# Nanobody variants against a Longimicrobium TIGR03067 domain-containing protein

The target is a TIGR03067 domain-containing protein from Longimicrobium, possibly a single domain of it.

Target sequence: MPDRASAMLRALAGNWRLDPARPELEAVFGDVALTITPGGEVLYAMRDGSAAVELHAVVVIENGRAWMDAGGGEMSPLVLTDDGFLLMDEGEAQAAFVRAR

Starting nanobody, numbered sequentially along the chain: QVQLQESGGGLVMTGGSLRLSCAVSGRTSAARTYAWFRQAPGKEREFVSGMILMFNLTYSADSVKDRFTISRDKTKNTVYLQMNSLKPEDTAVYYCAASGRVLGGSQPRPEQYSYWGQGTQVTVSS

Predicted complex (target, then binder):
Amino acid sequence: MPDRASAMLRALAGNWRLDPARPELEAVFGDVALTITPGGEVLYAMRDGSAAVELHAVVVIENGRAWMDAGGGEMSPLVLTDDGFLLMDEGEAQAAFVRAR
Amino acid sequence: QVQLQESGGGLVMTGGSLRLSCAVSGRTSAARTYAWFRQAPGKEREFVSGMILMFNLTYSADSVKDRFTISRDKTKNTVYLQMNSLKPEDTAVYYCAASGRVLGGSQPRPEQYSYWGQGTQVTVSS
């Protein structure tokens, strides 16, 4: 089953931005983007004008499920939907991302 | 809505220590970043120390680096500022602030924070 985890990582890999069709997401999360490598490294970027906060996390694959582990004690569930959204839970809120170029 | 209430300010001698508390209530899951700011008379509100919950990361202004530590007790929903080796230039009103956004770095701006406490006075005497 190591091939299944690699396939999940490949499916998650890419550049992601908050869904522009849902402007309330930026109001909640800020201007957030994710870059996920095929190896499961995550760059979490929050932009504010010309400044950016860039933080690192990793994807954890366990029992066929994916999470982002940012080191804060709780991992955020990651779900890739059939229609191409990446969903990430943060407490009671859920961020929805679409692929960027 | 996140509500913030500071406590623990007071008068302390140079070289002393003080711990400020910030009780957090309301929709606490909406907060992703906490910070302490301070404002001395005639000066602009300045960043002291902050924390990003999701990443378990803290940031501090250079002027308080290695003297002040921000921390949080999740069980009590309370954010702290431990202030050691206090100097007269630390005299200010200290404010607790929160944001729904991930905010970090050494120069966060007050306008990036949506929720503020009323402040607690810290006075450091010679």

All structures and binding effects here are computed, so experiments could give different answers.

Variant 1. S29G/F55R/R101N is strongly disfavored by the calculation relative to the starting nanobody, which remains the parent (the best design so far). In the parent, S29 of CDR1 hydrogen-bonds to target E92, F55 of CDR2 rests against target Y44, L55 and A70, and R101 of CDR3 lies on target F29 and G30. The variant has no reliable docked position. Losing a hydroxyl and putting a charge on a hydrophobic patch are both plausible costs.

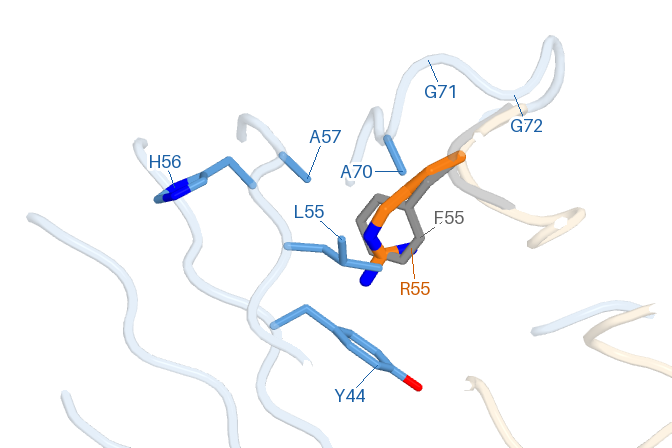
F55R near target Y44, L55 and A70, with the variant laid onto the parent's pose; in close-ups the old side chain is gray, the new one orange and the target's residues blue. Throughout, dashed lines are the polar contacts of just the one model drawn; a bond that most other predictions lack is treated as absent in the text.

Variant 2. S29D/G100I/V102L is expected to reduce affinity sharply, and the model cannot place it with confidence. Aspartate brings a negative charge to the binder position that hydrogen-bonds to target E92. In CDR3, G100 only grazes target V28 and F29 while V102 contacts target Y44, so larger side chains may crowd this stretch.

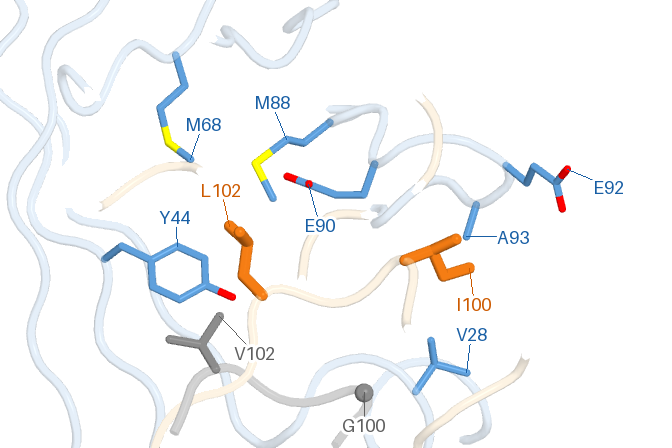
V102L and G100I, with target residues including V28, Y44 and E90.

Variant 3. The calculation heavily disfavors L53A/N56M/Y59L, for which no dependable pose emerges. The original CDR2 residues are all peripheral: L53 skims target G72, N56 target G71 and G72, and Y59 target L55. Such faint contacts do not explain the loss, though these residues may help shape the loop.

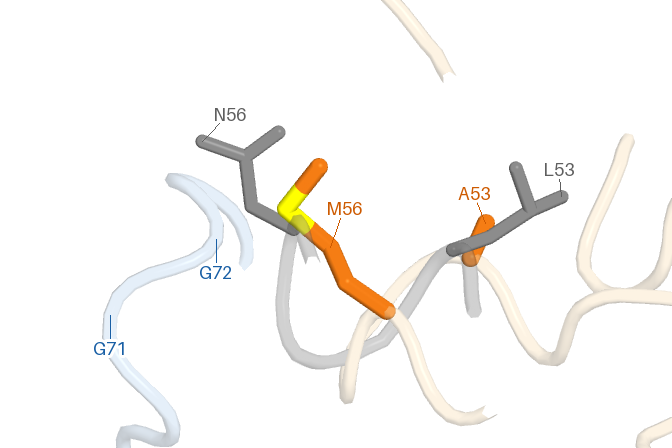
N56M and L53A beside target G71 and G72.

Variant 4. With F55L/N56D/V102A, predicted affinity falls steeply and the binding geometry is unresolved. Binder F55 and V102 both touch target Y44 in the parent, and shrinking them together could leave that ring poorly covered. N56D also adds a charge beside the target's G71–G72 loop.

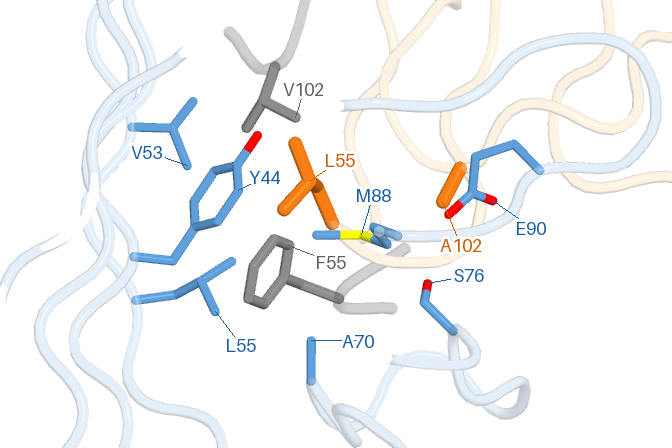
F55L and V102A, with target residues including Y44, L55 and A70.

Variant 5. F55L/Y59F/R101A is also strongly disfavored by the calculation and lacks a trustworthy pose. The binder gives up its aromatic ring against target Y44, L55 and A70, the long side chain over target F29 and G30, and a peripheral hydroxyl. F55L recurs from variant 4, which casts suspicion on it without isolating it.

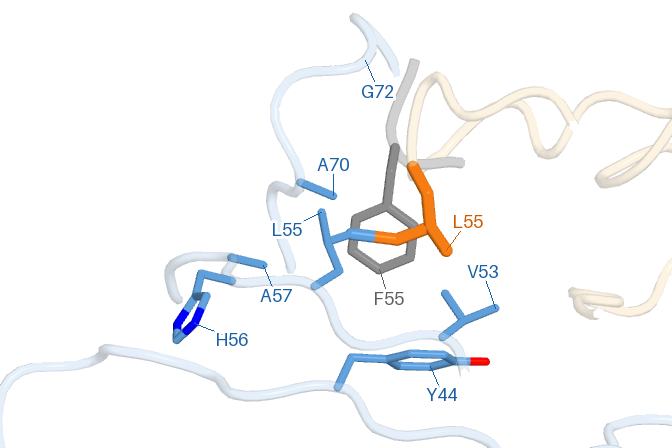
F55L, with target residues including Y44, V53, L55 and A70.

Variant 6. A large drop in affinity is expected for S29V/R32G/N56D, whose placement on the target is uncertain. In CDR1, valine cannot make serine's hydrogen bond to target E92, and glycine removes R32's salt bridge to target E90 and its contact with target F29. Losing both polar links to this acidic region is a likely cause, although N56D may contribute.

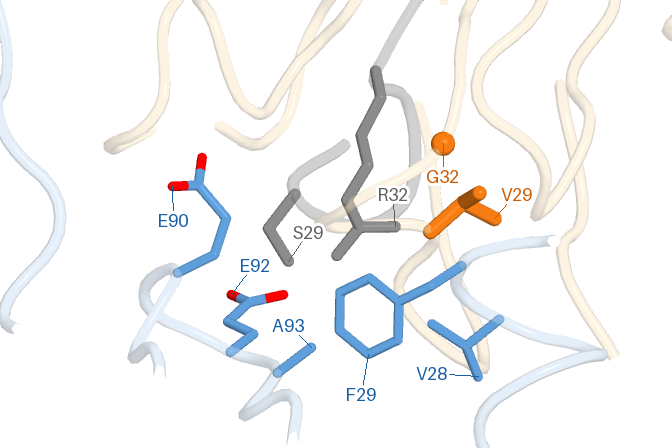
R32G and S29V, with target residues including F29, E90 and E92.

Variant 7. S29E/L57F/V102P is disfavored by the calculation, and the nanobody docks in a shifted position. Binder F57 extends leucine's contact with target L55 to Y44, H56, A57 and A70, while P102 sits on target F29 instead of Y44. Binder E29 still touches target E92, but without the hydrogen bond. Binder R32 loses its salt bridge to target E90, and binder M54 loses its backbone hydrogen bond to target G72. The added hydrophobic contact apparently does not make up for these losses.

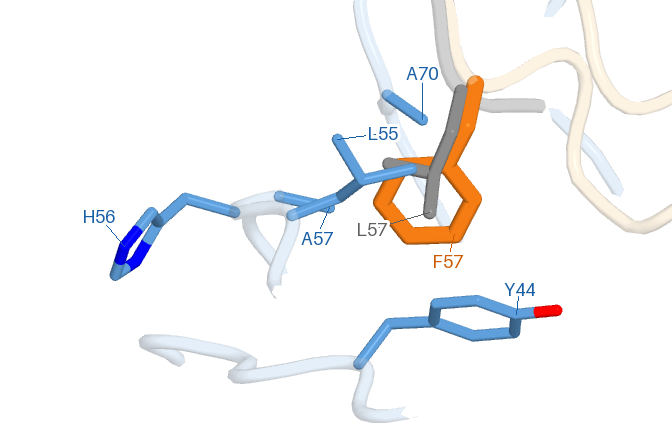
L57F with target Y44, L55, H56, A57 and A70, the old binder laid onto the new pose.

Variant 8. N56E/L103I/R109P is expected to reduce affinity greatly, and no credible complex is obtained. Binder N56 and L103 only brush the target, at G71–G72 and M46 respectively, whereas R109 in CDR3 forms a salt bridge with target D48. Proline removes that charge pair and restricts the backbone, either of which could matter.

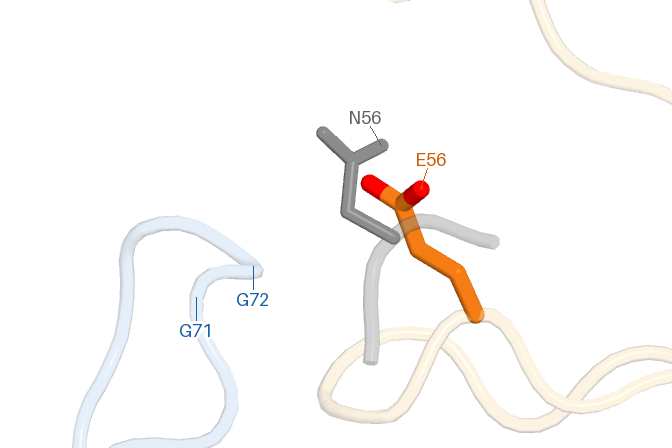
N56E beside target G71 and G72.

Variant 9. The calculation favors A30S/L57Y/Q107N, which becomes the parent. Binder Y57 keeps leucine's contact with target L55 and reaches V53 on the same strand, a surface that suits a broad ring. Positions 30 and 107 make no steady contact before or after. Elsewhere, binder R27 gains a salt bridge to target E92, R32 reaches target V28 and M54 reaches target M88. CDR3 loses its contacts with target G30 and Y44 and the hydrogen bond from Q112 to target D48. Tyrosine is the most direct explanation for the gain, but the swaps are not tested separately.

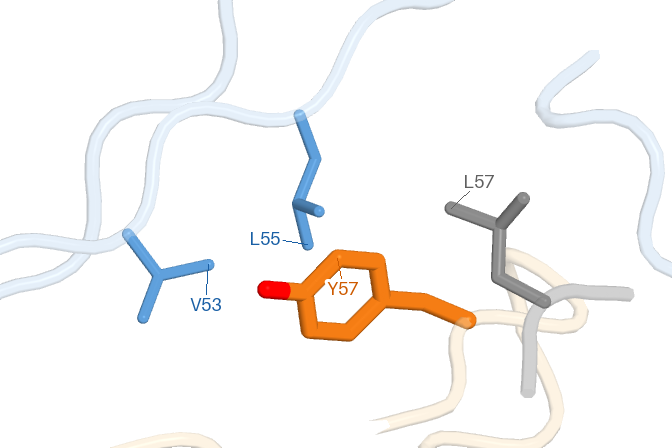
L57Y with target V53 and L55.

Variant 10. L53I/Y57F/V102D is strongly disfavored by the calculation. Binder I53 and F57 keep the contacts of the residues they replace. In this parent, V102 lies against target F29 and M46 and makes a backbone hydrogen bond with target V28. Aspartate loses these and puts a negative charge close to target E90, which makes it the likeliest source of the penalty.

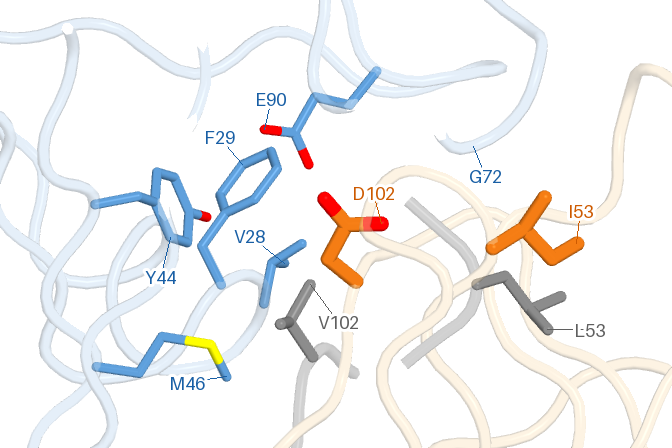
V102D and L53I, with target residues including F29, M46, G72 and E90.

Variant 11. I52L/M54K/V102T is expected to reduce affinity, and the pose moves. Binder M54 in CDR2 sits among target Y44, M68, M88 and E90. Lysine keeps the M68 contact and the backbone bond to target G72, and adds a salt bridge to E90 and a hydrogen bond to S76, but no longer rests on Y44 or M88. Binder L52 settles against target M46, and T102 trades valine's contacts for a hydrogen bond to target E90. Meanwhile, binder R27 and S29 lose their polar links to target E92. The new bonds seem not to repay what is lost.

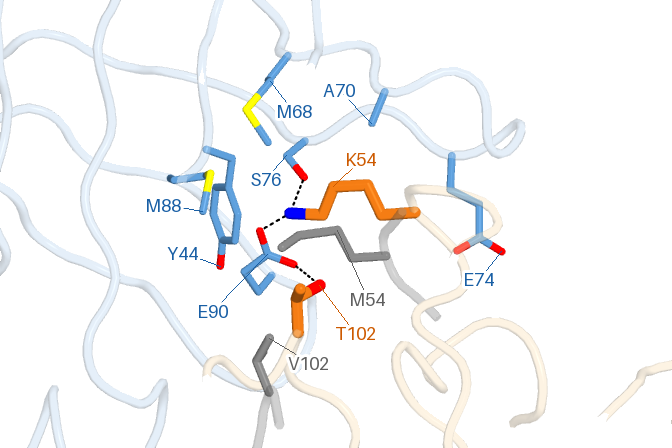
M54K and V102T, with target residues including Y44, M68, S76, M88 and E90.

Variant 12. G104F alone is expected to enhance affinity and is carried forward. The CDR3 glycine is only just in reach of target M46 and V53, whereas phenylalanine covers M46, R47, D48, A51, A52 and V53. Binder M54 also exchanges target Y44 for A70. The gain belongs to this one swap, probably because the ring buries a previously uncovered surface across the target's strands.

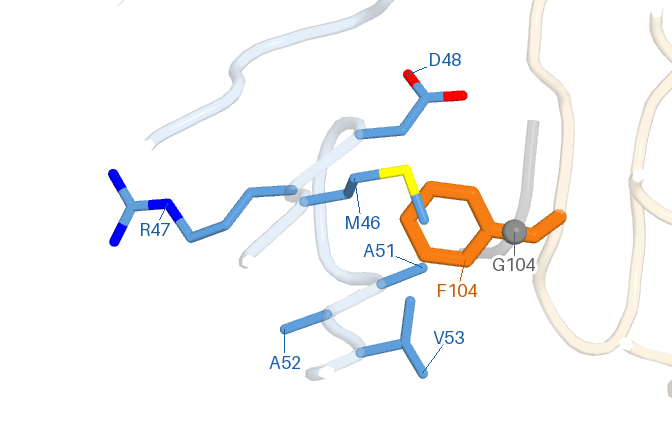
G104F with target M46, R47, D48, A51, A52 and V53.

Variant 13. Against the new parent, R27K/Y57L/F104I is heavily disfavored by the calculation. Binder K27 preserves the salt bridge to target E92. However, L57 no longer reaches target V53, I104 misses target R47, and M54 slips off target A70. These modest changes suggest that aliphatic side chains cover the strands less well than rings, though they do not fully explain so large a drop.

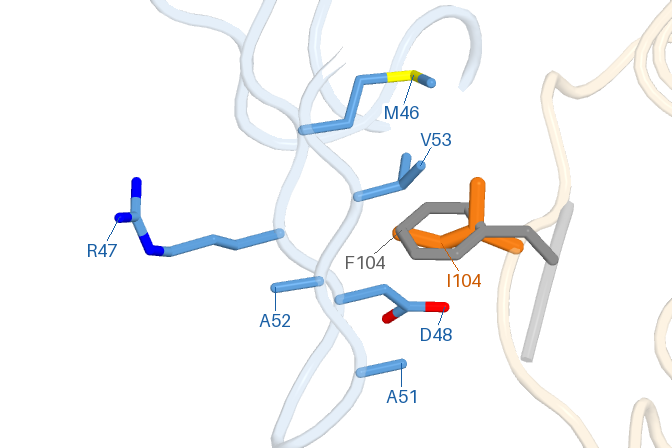
F104I with target M46, R47, D48, A51, A52 and V53.

Variant 14. Predicted affinity drops sharply for Y57H/R101K/L103Y, and the model finds no convincing pose. Histidine is smaller and more polar than the tyrosine lying on target V53 and L55, so it may suit that patch poorly. Binder R101 now only grazes target A27 and V28, and L103 has no steady contact, so any effect of those swaps may be indirect.

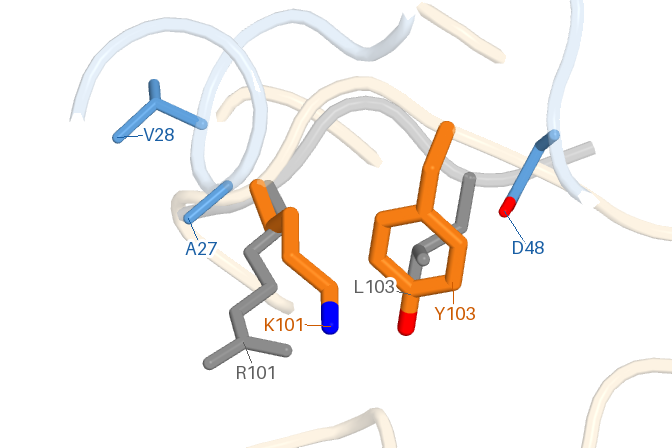
R101K and L103Y with target A27, V28 and D48, the variant laid onto the parent's pose.

Variant 15. The single swap F55W is strongly disfavored by the calculation. Tryptophan keeps phenylalanine's contacts with target Y44, L55 and A70 and adds target A57 and M68, while binder R32 gains contacts with target F29 and A93. Next door, however, binder M54 loses target A70 and its backbone hydrogen bond to G72. The larger ring probably pushes CDR2 out of its fit, so touching more of the target is not enough.

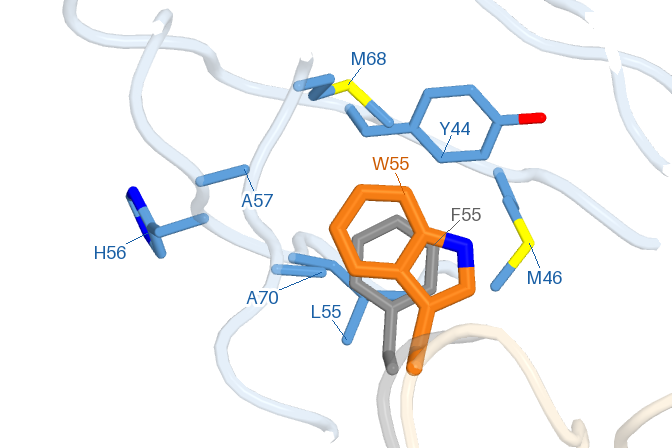
F55W, with target residues including Y44, L55, A57, M68 and A70.

Variant 16. R27K/S29I/G105Y is expected to leave affinity about the same, and the parent is kept. Binder K27 holds the salt bridge to target E92. I29 lies against target G91 and E92 without serine's hydrogen bond, but binder S30 now bonds to E92, which may compensate. Position 105 stays marginal, brushing target D48 instead of A51. Smaller gains and losses around binder R32, I52 and M54 appear to balance out.

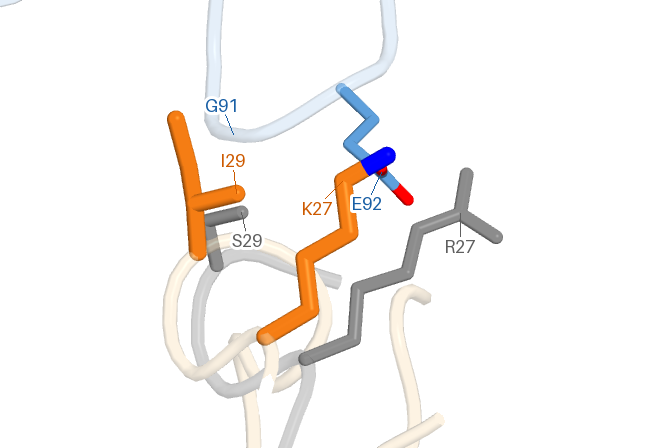
S29I and R27K beside target G91 and E92.

Variant 17. R27N/R32N/M54L is expected to reduce affinity substantially. The short, neutral asparagines hardly reach target E92 and E90, and both CDR1 salt bridges disappear, along with R32's hydrogen bond to the E90 backbone. Binder L54 contacts target Y44, M68 and E90 but loses A70, M88 and the backbone bond to G72. Either the lost charges or the poorer fit of branched leucine could account for the result.

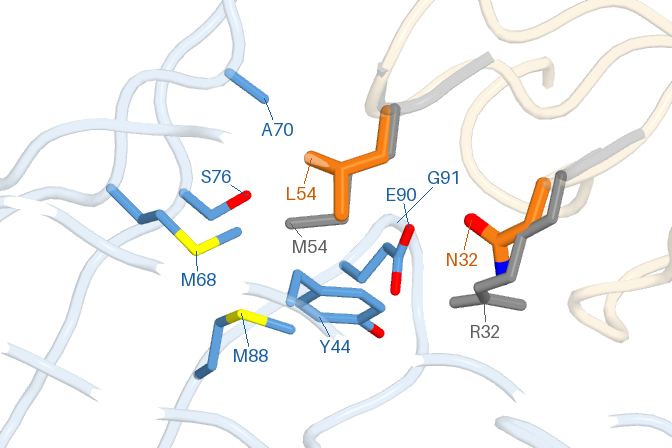
M54L and R32N, with target residues including Y44, M68, M88 and E90.

Variant 18. V102T/Q112R/Y113F is favored by the calculation and replaces the parent. In CDR3, R112 turns glutamine's faint contact with target D48 into a salt bridge. Binder T102, similar in shape to valine, keeps the backbone bond to target V28 and the contact with F29, and also touches M46. Position 113 has no steady contact either way, and binder M54 regains target Y44. The salt bridge is a plausible contributor, but no swap is isolated. V102T also appears in the disfavored variant 11, so its value may depend on the swaps that accompany it.

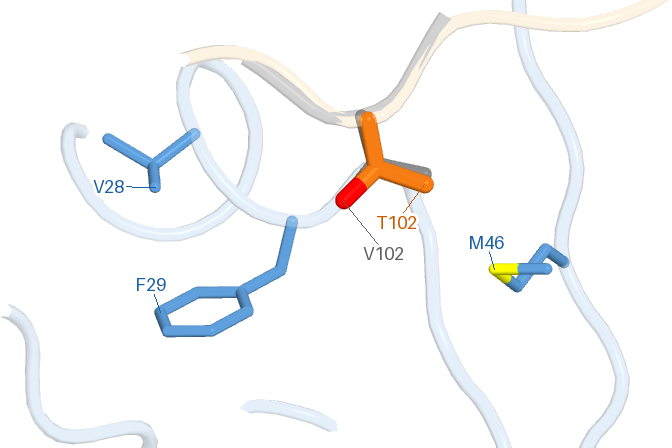
V102T with target V28, F29 and M46.

The best design overall is variant 18, which carries A30S/L57Y/V102T/G104F/Q107N/Q112R/Y113F. The calculation favors it strongly over the starting nanobody and models its interface with confidence.

Final sequence: QVQLQESGGGLVMTGGSLRLSCAVSGRTSSARTYAWFRQAPGKEREFVSGMILMFNYTYSADSVKDRFTISRDKTKNTVYLQMNSLKPEDTAVYYCAASGRTLFGSNPRPERFSYWGQGTQVTVSS

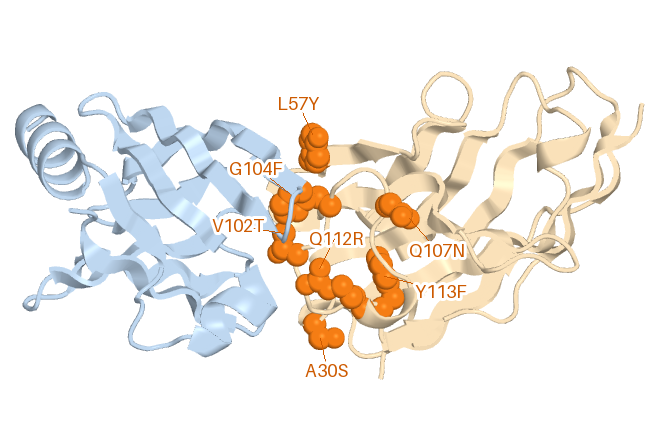
The whole final complex, with the target pale blue, the binder pale orange and side chains that differ from the start as orange spheres.

For this target, the predictions favor a binder that covers the hydrophobic strand surface with well-fitted side chains. Binder M54 lies among target Y44, A70, M88 and E90 with its backbone bonded to G72, F55 sits on target Y44, L55 and A70, Y57 covers target V53 and L55, and F104 spreads over target M46–D48 and A51–V53. A small, uncharged valine or threonine at binder position 102 suits target V28, F29 and M46. The evidence is cleanest for phenylalanine at 104 and at 55, where single swaps are compared.

Around this core, the predictions favor positive charges facing the target's acidic residues: binder R27 (or lysine) with E92, R32 with E90, R112 with D48 and framework K74 with E74. A hydroxyl from binder S29 or S30 also suits target E92. They disfavor tryptophan at binder position 55 and, on the evidence of combined swaps only, acidic residues near target E90 and E92, removal of the CDR1 arginines' charges, replacement of M54, and smaller side chains in place of the rings at 55, 57 and 104.